# Reshaping a Nanobody Interface, One Replacement at a Time

The target is a nuclear transport factor 2 family protein from Alphaproteobacteria. The binder is a nanobody of 115 residues.

Target sequence: MSNALEDIRETLGAYFDALYFCDADRLSRVFHSAAVYATPDENPFLHRTMTEYFPIVAARQSGSSRNEARRDHIEAIDIAADNIALARVRCTIGTRDFLDFLTLVHVDGKWRIIAKVFKIIEHKQ

Starting nanobody: QVQLQESGGGLVQPGGSLRLSCAASGSISESYPMGWYRQPPGKQREWVATISYNGKAVYADSVKGRFAISRDNAKNTVYLQMNDLKPEDTAVYYCNAADDFRSSWGQGTQVTVSS

Co-folded model of the target and the binder:
């Protein structure tokens, strides 16, 4: 399909929406079930499976419920071999800005996130 | 900054019960999902349960039906009631407060299910 970039943008848009609304059901549709969530900035090292990550998202008070402005965007998408992609994206949750490196795979006709590795760029006051 | 202190660990026979408590300092109750993790001897830390600020609880499959997580937002305290304990539940149990990107961890409390 000639729409790989468009499909990836759709997946990333749904990812941003799911985080803004803390909607674990939407999040589960954009992540591969085997995906990993990690950041090297935590001690001990923070690594989560989707079974751990989705409940944490569902348990947060959402930016929507706090009437927060949306500040999310895609900085780059690199597509390789029609079934692997990298995306660098940014979003704001509360008072913190995040830089995500997302790895995506195309399986069963859909682009899904298989790895989320991220940094916090600014800290909550 | 949030600080967490676990208590309630100990030695118990298989089939027994323990209740873990985690006291939190500061104003964390409404912004932070709270949870419990455990680290069995010689293994990596694994997730046990998470509770939302509104009291919605989610559990790892290995503890469903045996463990119950709860929170008292007025006391800034999270509890883990552990029933029907098994030798494989032996671990250091850690309290966790996780807003997506900030994790606070306690020092841990040892639970040993002997025999």
């Amino acid at each position: 399909m000639s729409n790989a970039l468009e499909d990836i943008r759709e997946t990333l848009g749904a990812y941003f929406d799911a985080l803004y609304f803390c909607d674990a059901d939407r999040l589960s549709r954009v992540f591969h079930s085997a995906a990993v969530y990690a950041t090297p900035d935590e001690n001990p090292f923070l690594h989560r499976t989707m079974t751990e990550y989705f409940p944490i998202v569902a348990a947060r008070q959402s930016g929507s419920s706090r009437n927060e402005a949306r500040r999310d965007h895609i900085e780059a998408i690199d597509i390789a071999a029609d079934n692997i992609a990298l995306a660098r994206v940014r979003c704001t949750i509360g008072t913190r800005d995040f830089l995500d490196f997302l790895t995506l795979v195309h399986v069963d006709g859909k682009w899904r996130i298989i790895a989320k590795v991220f940094k916090i760029i600014e800290h909550k006051q | 900054q949030v600080q967490l202190q676990e208590s309630g660990g100990g030695l118990v026979q298989p089939g027994g019960s323990l209740r873990l408590s985690c006291a939190a300092s500061g104003s964390i109750s409404e912004s932070y999902p709270m949870g419990w993790y455990r680290q069995p001897p010689g293994k990596q830390r694994e997730w046990v349960a998470t509770i939302s600020y509104n009291g919605k609880a989610v559990y790892a499959d290995s503890v469903k039906g045996r463990f119950a997580i709860s929170r008292d937002n007025a006391k800034n305290t999270v509890y883990l009631q552990m029933n029907d304990l098994k030798p494989e539940d032996t671990a250091v149990y850690y309290c966790n407060a996780a807003d997506d990107f900030r994790s606070s961890w306690g020092q841990g409390t040892q639970v040993t299910v002997s025999s």

Proteins of this family typically fold into a curved sheet packed against helices. The site considered here draws on both. Its helices supply Thr51, Glu52, Pro55, Ile56, Ala58 and Ala59; its strands supply Tyr37, Thr39, Leu46, Arg48, Arg96, Phe98, Phe118 and Ile120; its loops add Cys22, Glu42, Arg60 and Gln61. Greasy patches therefore lie beside both positive and negative charges.

Structures and outcomes alike are computed, not measured, and real binding may differ. Residues are numbered sequentially along each chain, not by an antibody scheme. Each trial alters the reference, the best design so far, which at first is the starting nanobody. The model gives that nanobody no reliable placement on the target.

## Trial 1: leucine in place of Asp100

Asp100 lies in CDR3 of the binder. Putting leucine there is predicted to diminish binding, so the reference stays as it was. The replacement trades a negative charge for a greasy side chain, but neither version is placed reliably on the target. The contacts therefore cannot explain the result.

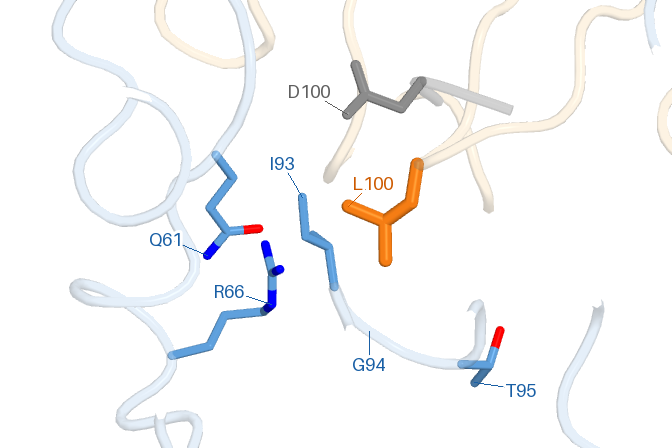
Leucine in place of the binder's Asp100, with the old binder laid onto the new pose, near target residues Gln61, Arg66, Ile93, Gly94 and Thr95; the old side chain is gray, the new one orange and the target's residues blue. Each close-up shows one of several predicted models, with close polar atoms joined by dashes; some don't hold up in repeat predictions, and the text doesn't count them.

## Trial 2: aspartate in place of Asn96

Asn96 sits at the start of the binder's CDR3. Aspartate at this position is predicted to diminish binding, and the reference is again kept. The side chain changes little in size but gains a negative charge. With no dependable pose before or after, the cause stays open.

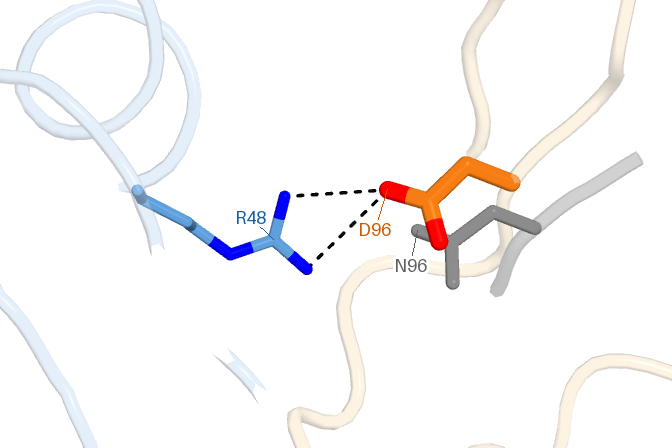
Aspartate in place of the binder's Asn96, with target residue Arg48.

## Trial 3: arginine in place of Ser103

Ser103 is near the end of CDR3. Here arginine, long and positively charged, replaces a small polar residue, and the change is predicted to diminish binding. The starting nanobody remains the reference. Once more the model settles on no trustworthy arrangement, so no contact can be blamed.

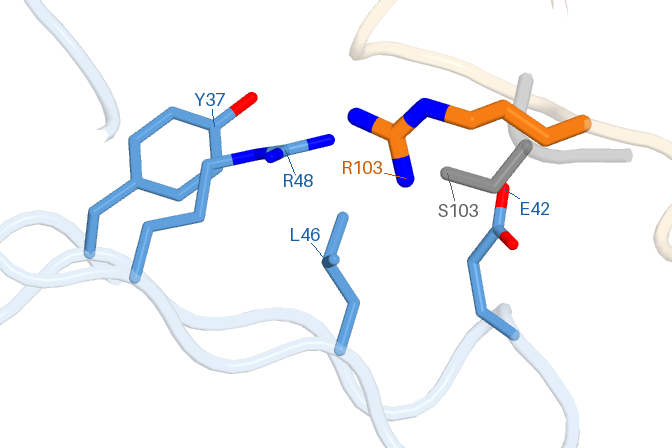
Arginine in place of the binder's Ser103, near target residues Tyr37, Glu42, Leu46 and Arg48.

## Trial 4: valine in place of Pro33, glutamine in place of Asn54, tyrosine in place of Phe101

These three replacements fall in CDR1, CDR2 and CDR3 respectively. Together they are predicted to boost binding, and the triple variant becomes the reference. It also has a confident pose, which the starting design lacks. Val33 rests against the target's Ile56 and Ala59, while Tyr101 packs against Glu42, Arg96, Phe118 and Ile120. Gln54 makes no lasting contact. Tyrosine's aromatic ring plausibly suits the greasy Phe118 and Ile120, but the trial cannot divide the credit among the three.

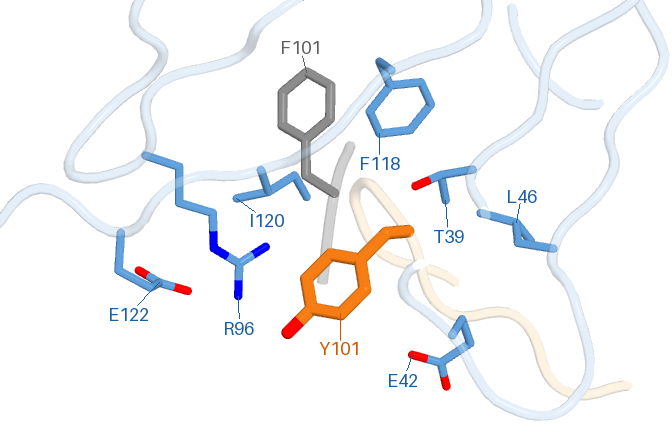
Tyrosine in place of the binder's Phe101, near target residues Thr39, Glu42, Leu46, Arg96, Phe118, Ile120 and Glu122.

## Trial 5: asparagine in place of Asp100

Asparagine in place of Asp100 is predicted to diminish binding strongly, and the reference is retained. In that reference, Asp100 hydrogen-bonds through its backbone to the target's Tyr37 and Arg48, forms a salt bridge with Arg60 and packs against Phe98. With asparagine, the confident pose disappears. A likely reason is that asparagine, though similar in size, lacks the charge to pair with Arg60 and offers no large greasy surface in exchange.

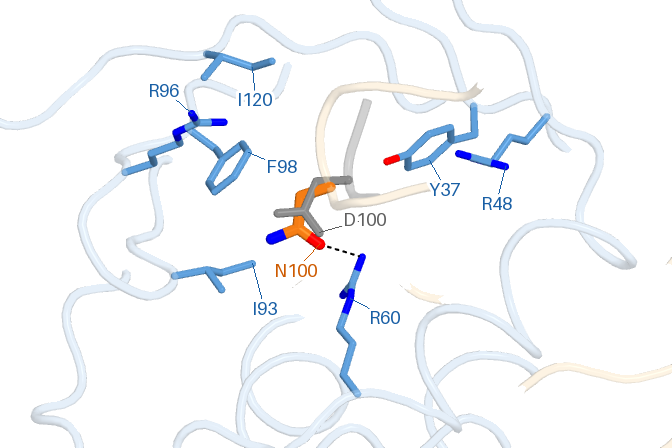
Asparagine in place of the binder's Asp100, near target residues Tyr37, Arg48, Arg60, Ile93, Arg96, Phe98 and Ile120.

## Trial 6: aspartate in place of Ser29

Ser29 belongs to CDR1. Replacing it with aspartate is predicted to boost binding, and the new design takes over as the reference. Yet neither the serine nor the aspartate has a steady contact with the target. The added negative charge may matter indirectly, but nothing in the interface shows how.

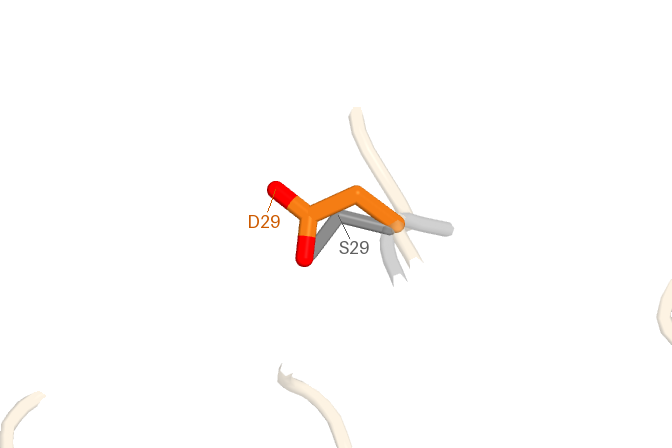
Aspartate in place of the binder's Ser29, with no target residue close enough to be drawn.

## Trial 7: arginine in place of Thr50, glutamine in place of Tyr101, phenylalanine in place of Ser103

One replacement is in CDR2 and two are in CDR3. The combination is predicted to diminish binding strongly, so the reference does not change. Before it, Thr50 lightly meets the target's Pro55 and Ala59, Tyr101 packs against Glu42, Arg96, Phe118 and Ile120, and Ser103 grazes Leu46 and Arg48. Afterwards no reliable pose remains. Losing the aromatic ring at position 101 may contribute, but three simultaneous changes leave the blame unassigned.

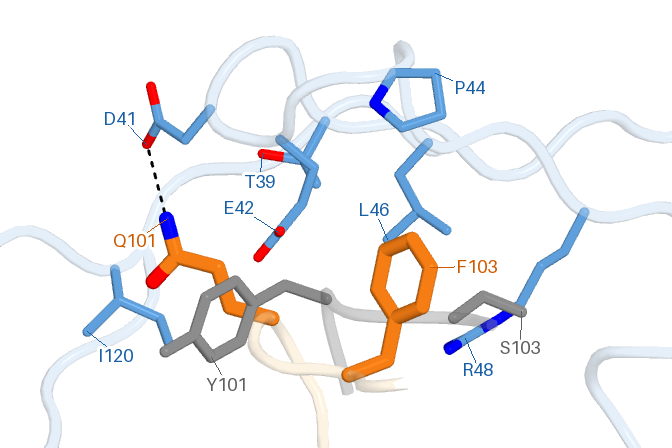
Glutamine in place of Tyr101 and phenylalanine in place of Ser103 in the binder, near target residues Thr39, Asp41, Glu42, Pro44, Leu46, Arg48 and Ile120.

## Trial 8: aspartate in place of Tyr101

Aspartate in place of Tyr101 is predicted to boost binding by a large margin, and this design becomes the reference. Tyr101 packs against the target's Glu42, Arg96, Phe118 and Ile120. Asp101 keeps the contacts with Phe118 and Ile120, gives up the one with Glu42 and gains a salt bridge with Arg96. Elsewhere, Val33 loses its contact with Ala59. The probable advantage is charge: aspartate is opposite in sign to Arg96, whereas tyrosine is neutral.

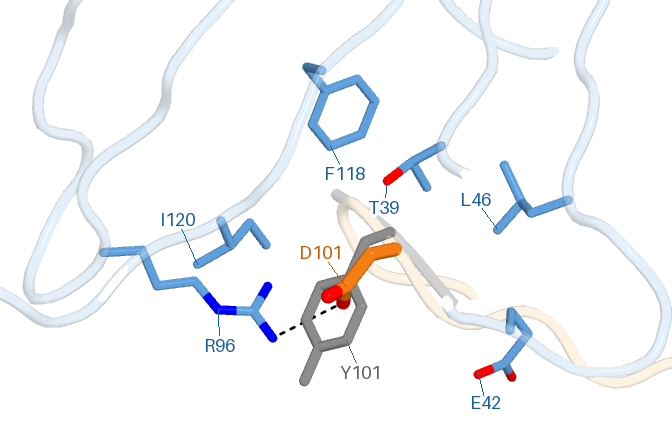
Aspartate in place of the binder's Tyr101, near target residues Thr39, Glu42, Leu46, Arg96, Phe118 and Ile120.

## Trial 9: glycine in place of Ser52

Ser52 is a CDR2 residue. Glycine in its place is predicted to boost binding, and the resulting design is the new reference. The direct contact hardly changes, since both residues only brush the target's Ala59. The differences appear around it: Val33 packs against Ala59 again, the binder's Arg45 forms a salt bridge with the target's Glu52, and Lys56 packs against Ala58. Removing a side chain may give these neighbors room to settle against the helices.

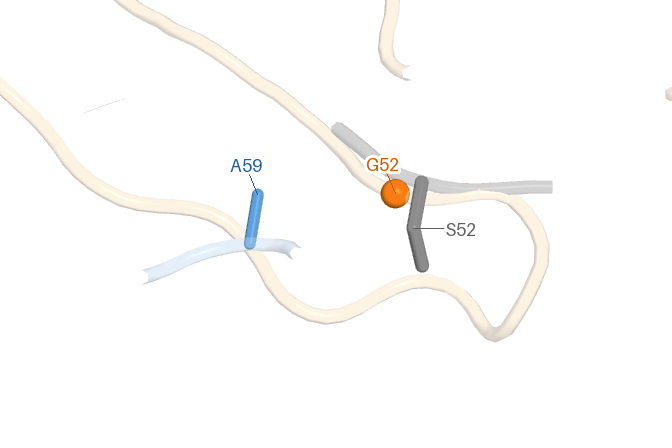
Glycine in place of the binder's Ser52, with target residue Ala59.

## Trial 10: alanine in place of Val33

Shortening Val33 in CDR1 to alanine is predicted to leave binding about the same, so the reference stands. Valine packs against the target's Ile56 and Ala59; alanine makes no steady contact. That small greasy contact therefore seems to add little to the predicted binding of this design.

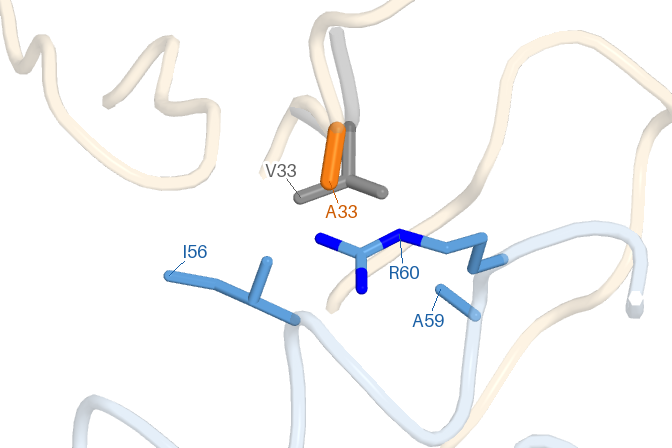
Alanine in place of the binder's Val33, near target residues Ile56, Ala59 and Arg60.

## Trial 11: tyrosine in place of Gly52

Tyrosine in place of Gly52 is predicted to diminish binding strongly, and the reference is not replaced. The new ring does find partners, packing against the target's Ala58 and Ala59 where glycine only brushes Ala59. In return, Lys56 loses its packing on those same two alanines, and the binder's Val58 comes away from Pro55. The bulky ring probably crowds out its neighbors.

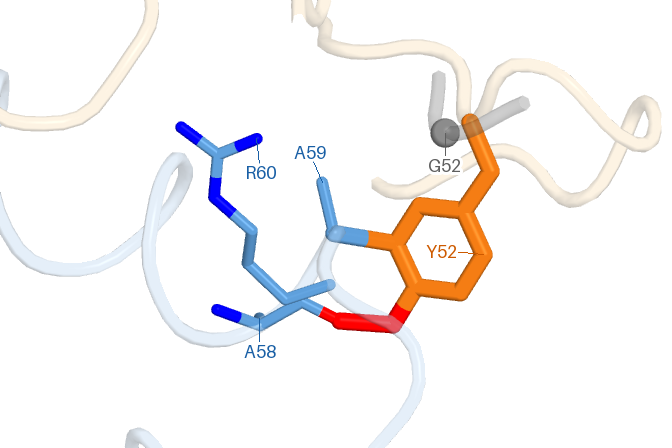
Tyrosine in place of the binder's Gly52, near target residues Ala58, Ala59 and Arg60.

## Trial 12: glycine in place of Gln54, threonine in place of Asp99, serine in place of Asp101

This set, one change in CDR2 and two in CDR3, is predicted to diminish binding, leaving the reference in place. Gln54 packs against the target's Gln61, a contact glycine lacks. Thr99 keeps the backbone hydrogen bond to Arg48 but not Asp99's salt bridge with Arg96. Asp101 also pairs with Arg96 and packs against Phe118 and Ile120; Ser101 makes only light contacts, with Thr39, Glu42, Leu46, Phe118 and Ile120. The binder's Arg102 gains a salt bridge with Glu42, while Ala98 leaves Ile56. Removing two negative charges near Arg96 is a plausible cost, though the trial does not isolate it.

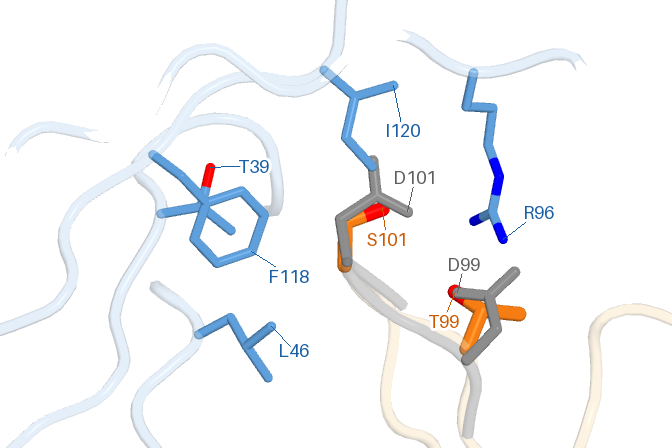
Serine in place of Asp101 and threonine in place of Asp99 in the binder, near target residues Thr39, Leu46, Arg96, Phe118 and Ile120.

## Trial 13: tyrosine in place of Ser103

With tyrosine in place of Ser103, predicted binding is essentially unchanged, and the reference is kept. Serine lightly touches the target's Glu42, Leu46 and Arg48. Tyrosine packs against Glu42 and Leu46, and its side chain hydrogen-bonds to the backbone of Pro44. Meanwhile, Arg45 loses its salt bridge with Glu52, and Arg102 no longer packs against Glu42. The gains and losses may simply cancel.

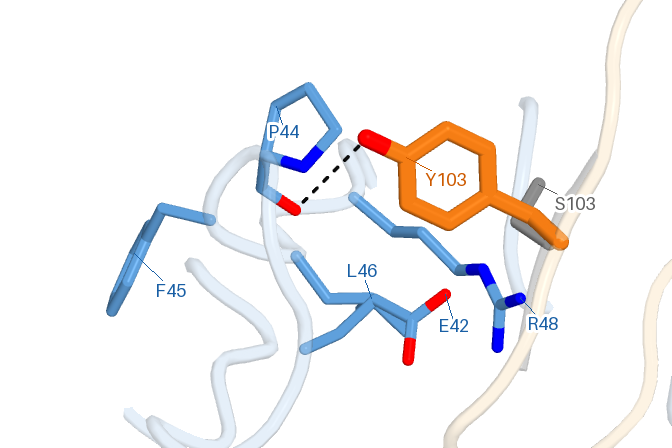
Tyrosine in place of the binder's Ser103, near target residues Glu42, Pro44, Phe45, Leu46 and Arg48.

## Trial 14: alanine in place of Asp99

Alanine in place of Asp99 is predicted to make little difference to binding, and the reference carries on. The backbone hydrogen bond to the target's Arg48 survives, while the salt bridge with Arg96 is lost. The likely explanation is that Arg96 still has other negative partners in the binder, Asp100 and Asp101.

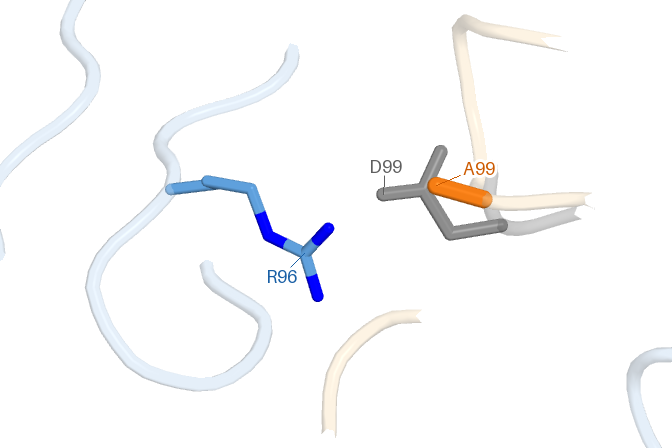
Alanine in place of the binder's Asp99, with target residue Arg96.

## Trial 15: tryptophan in place of Asp100

Tryptophan in place of Asp100 is predicted to hold binding at about the same level, so the reference remains. In this reference, Asp100 forms salt bridges with both Arg60 and Arg96 of the target and packs against Phe98. Trp100 keeps the backbone hydrogen bonds to Tyr37 and Arg48, loses both salt bridges, and packs against Arg60, Ile93, Arg96 and Phe98. Two contacts vanish elsewhere, Val58 with Ala58 and Ala98 with Ile56. The broad aromatic surface probably makes up for the missing charge.

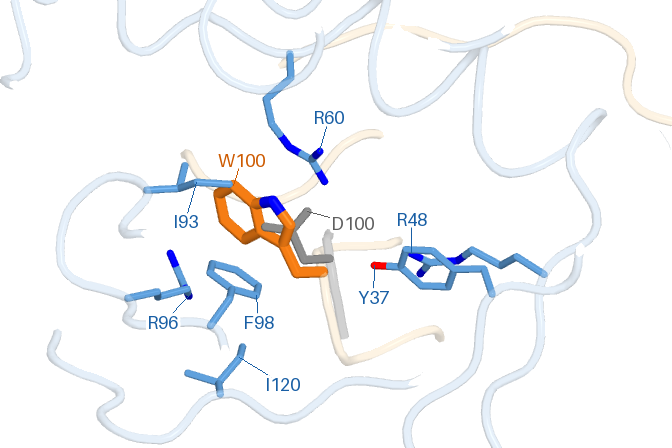
Tryptophan in place of the binder's Asp100, near target residues Tyr37, Arg48, Arg60, Ile93, Arg96, Phe98 and Ile120.

## Trial 16: asparagine in place of Thr50, leucine in place of Asp100, leucine in place of Ser103

Combining this CDR2 replacement with two in CDR3 is predicted to diminish binding, and the reference is unchanged. Asn50 still packs against the target's Pro55 and adds a side-chain hydrogen bond to its backbone. Leu100 keeps the backbone hydrogen bonds to Tyr37 and Arg48 and packs against Arg60, Ile93, Arg96 and Phe98, but cannot form Asp100's salt bridges. Leu103 packs against Leu46. Val33 gains contact with Arg60, while the binder's Tyr37 leaves Glu52 and Val58 leaves Pro55. The lost charge at position 100 may weigh most, though the three effects cannot be separated.

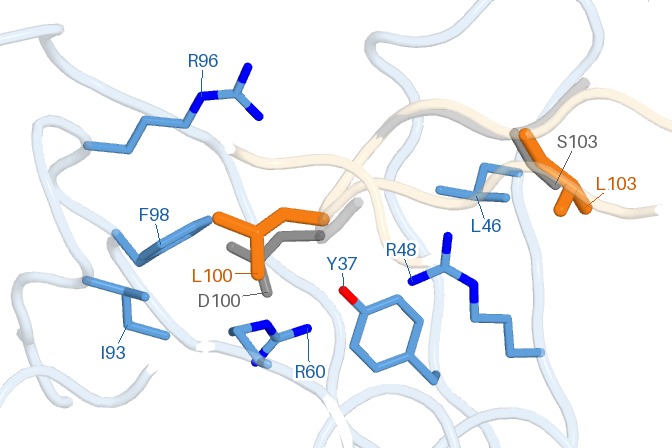
Leucine in place of Asp100 and leucine in place of Ser103 in the binder, near target residues Tyr37, Leu46, Arg48, Arg60, Ile93, Arg96 and Phe98.

## The final design

The best design overall is the one from trial 9. It carries Asp29, Val33, Gly52, Gln54 and Asp101, and its predicted binding is far better than that of the starting nanobody.

Final nanobody: QVQLQESGGGLVQPGGSLRLSCAASGSIDESYVMGWYRQPPGKQREWVATIGYQGKAVYADSVKGRFAISRDNAKNTVYLQMNDLKPEDTAVYYCNAADDDRSSWGQGTQVTVSS

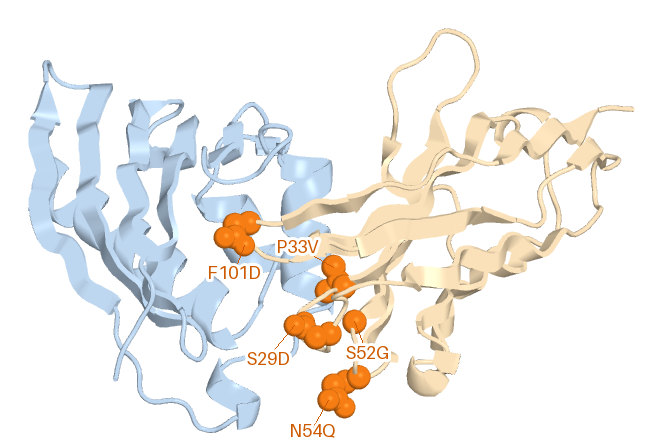
The whole final complex, with the target pale blue, the binder pale orange, and the side chains that differ from the start shown as orange spheres.

## What this target wants from a binder

The predictions favor a CDR3 that brings negative charge to the target's Arg60 and Arg96. Position 101 is the clearest case: aspartate does much better than tyrosine. Serine and glutamine there appear only in losing combinations, so their own effects are uncertain. At position 100, aspartate and tryptophan do about equally well, but asparagine is best avoided. Leucine does worse in the starting design and in a later combination. Aspartate at position 99 is dispensable on its own, as alanine does as well.

Beside the helices, the predictions favor little bulk at position 52: glycine beats serine, and tyrosine is strongly disfavored. The neighboring Thr50, Lys56 and Val58 contact this surface, with Lys56 also hydrogen-bonding through its side chain to the backbone of Ala58. Lys56 and Val58 are never varied, and Thr50 changes only in losing combinations, so keeping all three is the cautious choice. Position 33 accepts valine or alanine.

In the framework, Arg45 pairs with the target's Glu52, and Tyr37 and Trp47 pack nearby; these too are untested. Position 103 accepts serine or tyrosine, while arginine does worse in the starting design. Aspartate at position 29 is favored without a visible reason, and the value of Gln54 remains unresolved. Above all, the predictions advise against giving up negative charge near the two arginines without a large aromatic surface in return, and against crowding the helices with a bulky side chain at position 52.